# Side-chain changes in a minibinder against TagF

The target is TagF, a type VI secretion system-associated protein from Pseudomonadota.

Target sequence: MNGFFGKVASLGDFVSRRLPSTFLNPWDACLQAGLQCSRERLGEQWLEVYLCSPIWHFALAAGVCGDSGWAGVMIPSVDRVGRYFPLTLATAGEDVPLLARLERDVLWYGQLERLALSALSEVFSLDAFDEALLALPSPGCWTPASYTHDVSTPARWLDLPDPERIGDGMPQLSAQIDALGLAGHSLFWTEGSPRVAPSIWVGEGLPDGETFADMIGGL

Starting binder sequence: HFPFRLPDSLGNPAARRRQMIRIELEIIILEQLRRNIDDRSEDGRREKETVSRVLDDLRAALAALRAA

Co-folded model of the target and the binder:
């Protein structure tokens, strides 16, 4: 079931729907730490960099945010009173291979992204937005992930050389991600923004504050 | 550093269209934000100037994408 969390420009405070505390607690902690770290790193440039940061797509293995796998998008946002905080749209799903989300759910992520961007509209209605979110299909039911090895691997940044062709399959990327041993891992990717090149981050757990700062401002 | 740059895929029409749509939507929300900033304080004036610079950069990027 699709849910959301964060700030929208037409409202004066946080809004949240259908996301359990097992997702919200680690997710909010990640965002708060990332925003704080990015403010410390960027100082007076922070607002300019944040406002130009990209849309990030994500897939979380089971164990990252509770027992479920997660899929969603995150966009930079702000509330009506000028307090900056991202808007996240997410759904719990089966614990499928992270790369299957990236390669096989392109249309679903596109629908979710389009809806997230509609929250920036001057004619925004929270009820209409939430109805549209509930009406979106679930992401695909792929073969469940099989974690035969519990190997911790370093977090890595990978290039996304042709974001237009994600749905066509990306064999070089598949080999790199499949080789990472993905139990307890998350995958974040973006098609880019003016300051951030198209890229992929993969790592154990959620991004730390320094990684989040790189996600909004570039490496 | 965080240099302002356009993506390498500007020659790709679909990538260009997606970037234009994202920039157009961001301009809309930043214009609304700018109108609502209380500029009676130095902090508010500084914030309004920052948003204005970002808007100028986004409009320039949009113009460049439209011309390509």

However plausible they look, all structures and binding effects here are computed predictions, not measurements.

## S9F

The first variant puts phenylalanine in place of S9, a binder loop residue with no steady target contact. Predicted binding goes up. F9 only grazes target E191, so the contacts do not explain the gain well, though a large ring may cover surface that serine cannot reach. S9F is carried forward into the parent sequence, the best design so far, on which each new variant is built.

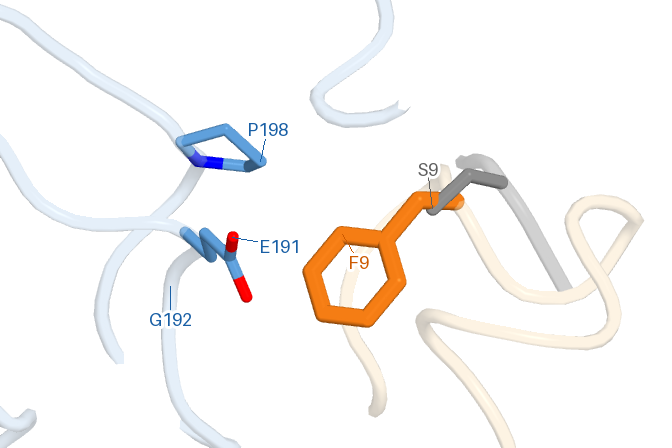
S9F beside target E191, G192 and P198, with the old side chain gray, the new one orange and target residues blue. Each close-up shows one of several predicted models, with close polar atoms joined by dashes; the text follows the consensus of the predictions, so the two can differ.

## I29M

In binder helix 1, I29 rests against target A9 and L120. In terms of predicted binding, I29M is an improvement over the parent sequence. M29 keeps the contact with L120 and gives up A9. No added contact accounts for the result, but flexible methionine may fit this surface more easily than branched isoleucine. The mutation is kept.

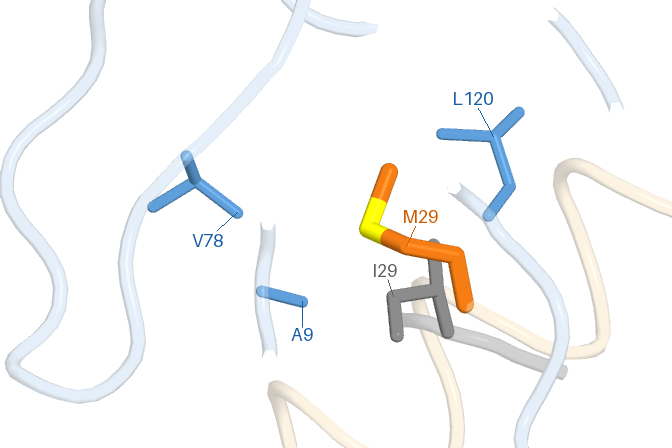
I29M with target A9, V78 and L120.

## V54T

V54, in binder helix 2, lies against target E48, L51 and C52. Judging by the model, V54T is a large loss for binding. T54 retains only L51, and new contacts from binder F4 to target C52 and R195, and from binder L58 to C52, do not compensate. Threonine has nearly the shape of valine, so the likely cost is placing a hydroxyl where a methyl was sheltered from water. V54 stays.

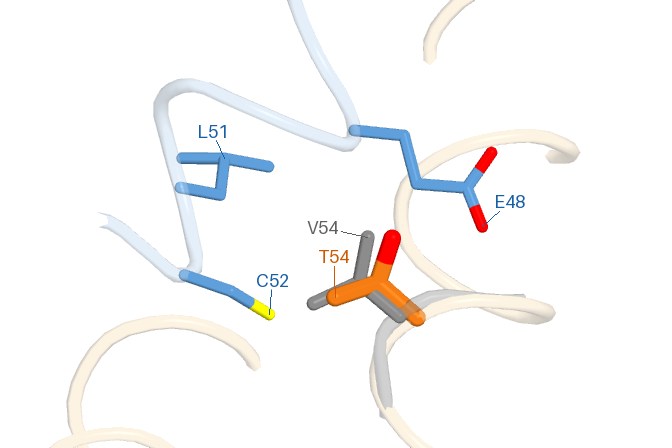
V54T with target E48, L51 and C52.

## L30E

Binder L30, in helix 1, also touches target L51. Relative to the parent sequence, L30E makes the predicted interaction much weaker. E30 still meets L51 and adds contact and a hydrogen bond with target Y84. However, the binder shifts, separating its F9, N12 and L33 from target P198, D162 and Y84, respectively. A hydrogen bond probably cannot repay the cost of burying a charge beside leucine. L30 is retained.

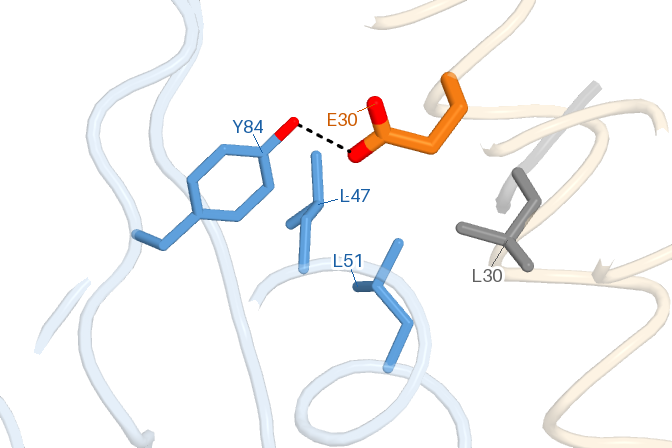
L30E near target L47, L51 and Y84.

## Q19I

Q19, in binder helix 1, lightly brushes target G192 and S193. Placed in the parent sequence, Q19I seems unfavorable to predicted binding. I19 makes only glancing contact with target E191, while binder L25 gains contact with target L120. This target loop may prefer a polar neighbor able to hydrogen-bond to its backbone. The mutation is dropped.

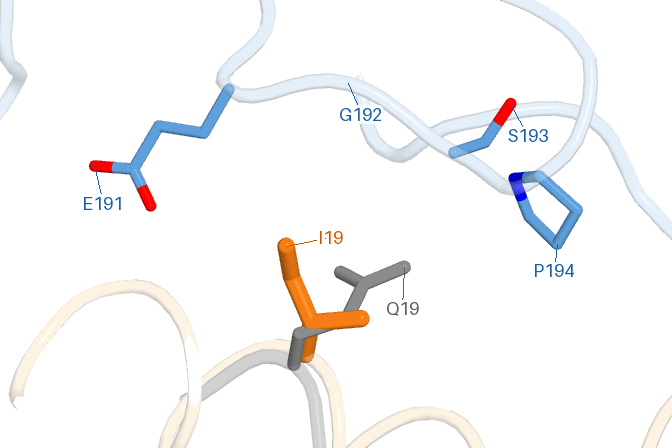
Q19I beside the target loop from E191 to P194.

## R5N

Binder loop residue R5 skims target S193 and P194. With R5N, predicted binding stays put. N5 lies against P194 and forms a backbone-to-backbone hydrogen bond with it. Such a bond needs no particular side chain, and arginine makes it in the starting design, which may explain the indifference. The parent sequence keeps R5.

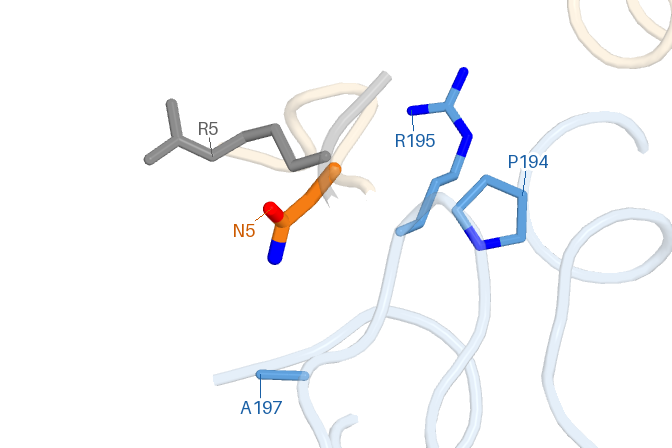
R5N with target P194, R195 and A197.

## L25A

L25, in binder helix 1, leans on target L117. For computed binding, L25A is a step forward from the parent sequence. A25 still touches L117. Nearby, binder R22 leaves L117 and the backbone of target S53, gains a salt bridge with target E113, and settles against E113 and E191. Trimming the leucine plausibly lets this arginine find a better position. L25A joins S9F/I29M.

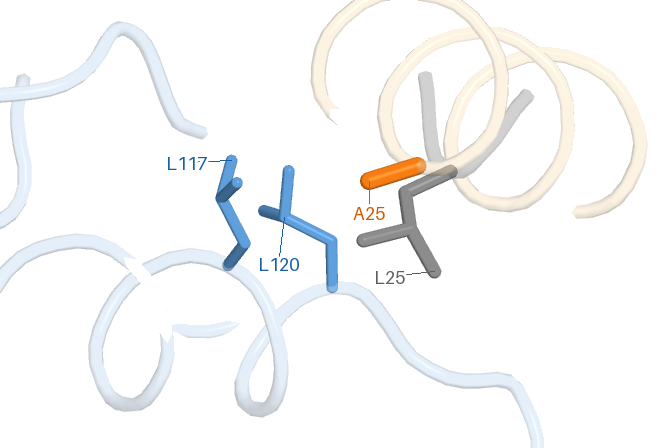
L25A facing target L117 and L120.

## I28S

Binder I28, in helix 1, contacts target S121 and E122. As I read the prediction, I28S is a non-event for binding. S28 only brushes target L120, S121 and E122. Meanwhile, binder M29 reaches target S77, binder Q32 hydrogen-bonds to the L120 backbone, and binder E47 loses its packing against target Y84. These changes may cancel, or the isoleucine may contribute little. I28 remains.

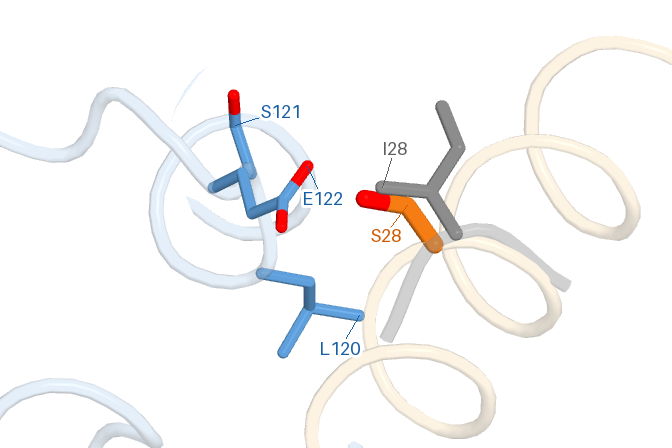
I28S with target L120, S121 and E122.

## A14N

A14, in binder helix 1, sits just within reach of target E164. Relative to the parent sequence, A14N makes the modelled interaction neither stronger nor weaker. N14 hydrogen-bonds to E164, while binder R22 loses some contact with target E113. An exposed hydrogen bond often just replaces one with water, which could be the case here. The variant is set aside.

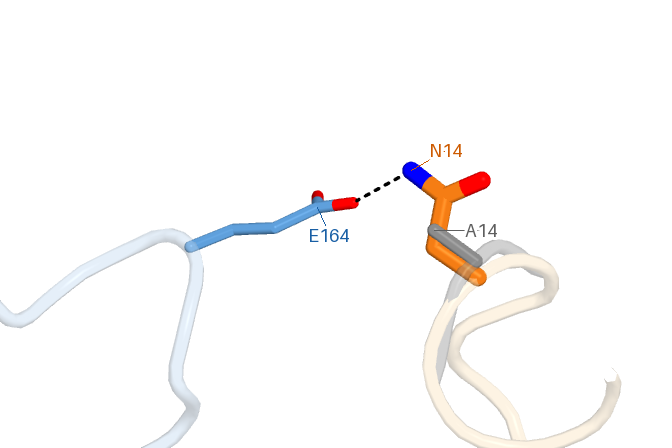
A14N beside target E164.

## R18H

In binder helix 1, R18 forms salt bridges with target E164 and E191. In the predictions, R18H appears unfavorable to binding. H18 touches target E113 and hydrogen-bonds to it and to E191, but the salt bridges disappear, as does the one from binder R22 to E113. Shorter and mostly neutral, histidine is probably a poorer partner for this acidic patch. R18 stays.

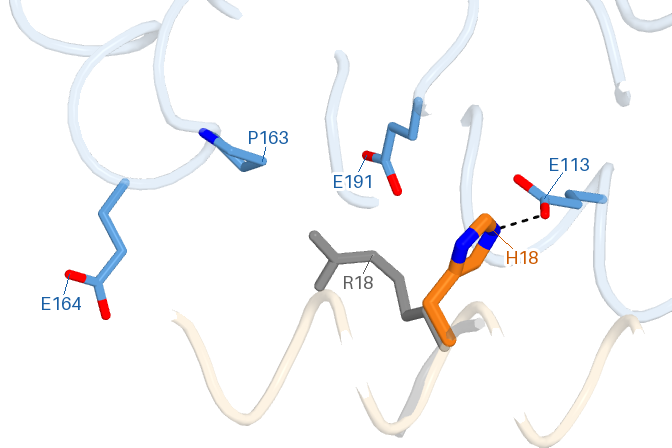
R18H among target E113, P163, E164 and E191.

## L6F

Binder loop residue L6 has no lasting contact with the target. With L6F, predicted binding rises. F6 lies against target S193 and P194. Elsewhere, binder F9 reaches target L160, binder N12 hydrogen-bonds to target E164, and binder M29 meets target S77. Aromatic rings pair well with proline, and this one may steady the whole binder loop. The parent sequence now carries L6F/S9F/L25A/I29M.

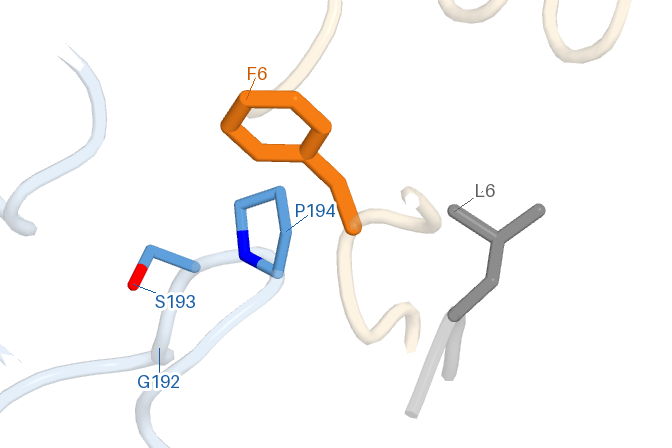
L6F with target G192, S193 and P194.

## F6Y

This variant adds a hydroxyl to binder F6, the ring resting on target S193 and P194. In terms of predicted binding, F6Y is neither a gain nor a loss. Y6 keeps the same partners, suggesting that the ring matters and the hydroxyl is merely tolerated. F6 is retained.

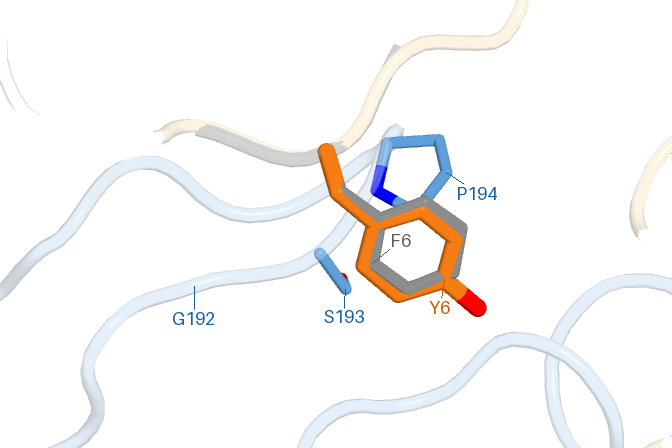
F6Y with target G192, S193 and P194.

## N12V

From the binder loop, N12 hydrogen-bonds to target D162 and E164. By the model's account, N12V is a loss for binding. V12 has no steady target contact, and binder F4, F6 and F9 lose target C52, S193 and L160, respectively. Valine's side chain cannot hydrogen-bond, so the mutation likely removes a tether that positions the aromatic residues. N12 stays.

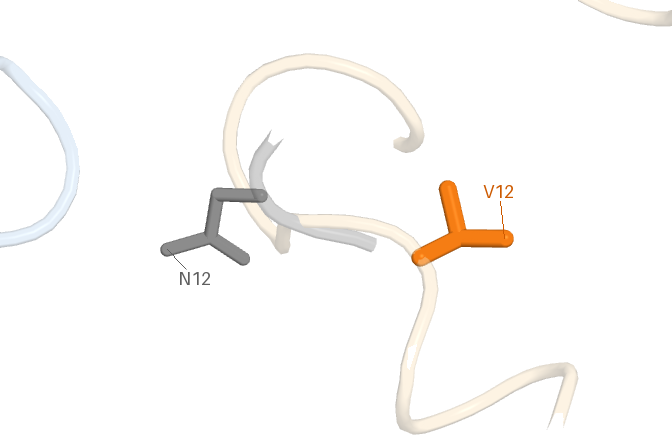
N12V, with the old binder laid onto the new pose and no target residue near enough to draw.

## Q19I in the L6F/S9F/L25A/I29M background

In the current parent sequence, binder Q19 hydrogen-bonds to the backbone of target G192. Here Q19I makes the predicted interaction much weaker. I19 finds no steady partner, binder P7 loses target G192 and S193, and binder F4 loses target C52. The penalty exceeds the earlier one, perhaps because glutamine now has a defined bond that supports the neighboring loop. Q19 is kept.

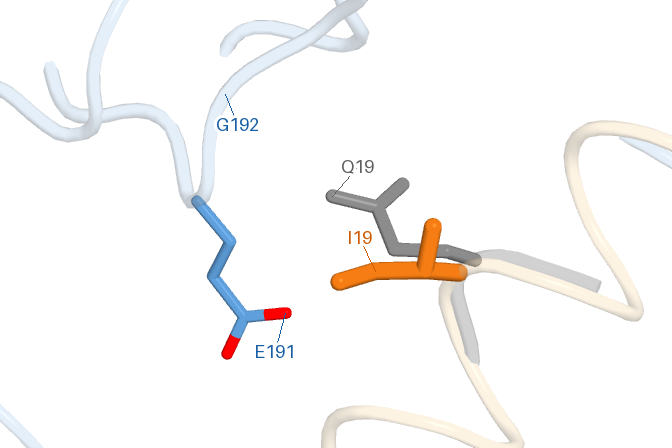
Q19I near target E191 and G192.

## R22M

Binder R22, in helix 1, lies against target I55 and E113 and forms salt bridges with E113 and E191. Placed in the parent sequence, R22M seems strongly unfavorable to computed binding. M22 touches target I55 and S193 but cannot form salt bridges. Binder F6 and P7 also lose contacts, although F2 and R18 gain some. Since methionine preserves the I55 contact, the missing charge is the likely cause. R22 remains.

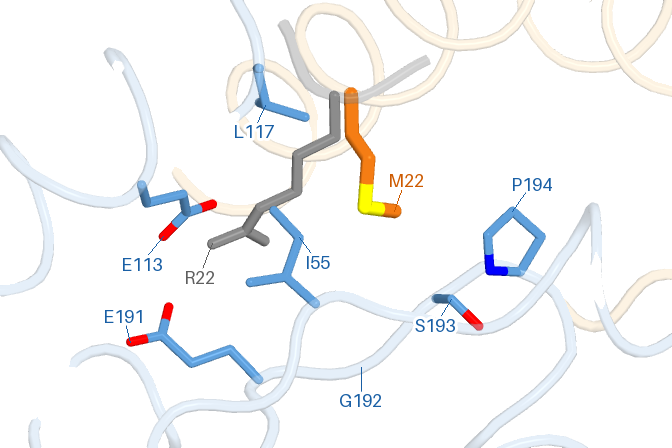
R22M with surrounding target residues, including I55, E113, E191 and S193.

## P3D

P3, in the loop near the binder's N terminus, grazes target P194. With P3D, predicted binding goes down. D3 makes no steady contact, binder F9 loses target L160, and binder N12 and Q32 lose hydrogen bonds to target E164 and A9, respectively. Proline's rigidity may help shape the loop even with little direct contact. The mutation is not kept.

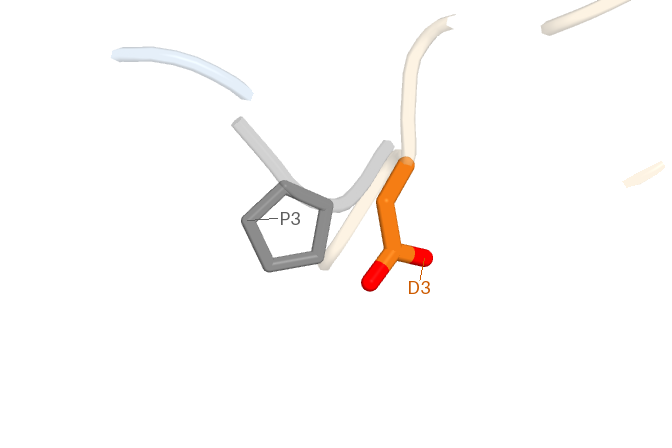
P3D, with no target residue close enough to draw.

## The final design: L6F/S9F/L25A/I29M

The best design overall carries L6F/S9F/L25A/I29M. It is predicted to bind far better than the start, and its interface is modelled with confidence.

Final binder sequence: HFPFRFPDFLGNPAARRRQMIRIEAEIIMLEQLRRNIDDRSEDGRREKETVSRVLDDLRAALAALRAA

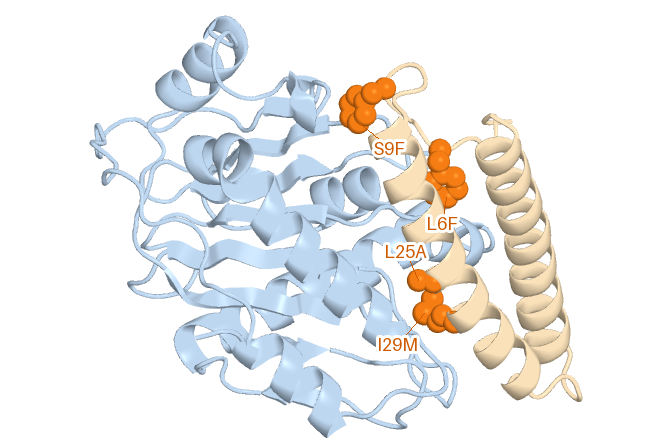
The final complex, with the target pale blue, the binder pale orange and the side chains changed by L6F/S9F/L25A/I29M as orange spheres.

## What TagF wants from a binder

In the binder's N-terminal loop, the predictions favor aromatic side chains. Phenylalanine or tyrosine at position 6 covers target S193 and P194. In the final model, F9 lies against target L160 through P163, E191 and P198. Proline at position 3 and the hydrogen-bonding amides of N12 and Q19 appear to support this arrangement.

Facing the target's acidic E113 and E191, the predictions favor arginine at binder positions 18 and 22, with a small alanine nearby at 25. Further along, they favor nonpolar side chains: binder M29 against target S77, V78 and L120, and binder L30 and V54 around target L51.

The models argue against polar or charged replacements at positions 30 and 54, loss of charge at 18 or 22, branched nonpolar residues at 12 or 19, and aspartate at 3. Positions 5, 14 and 28 tolerate the substitutions tried, with no predicted gain even where a hydrogen bond is added.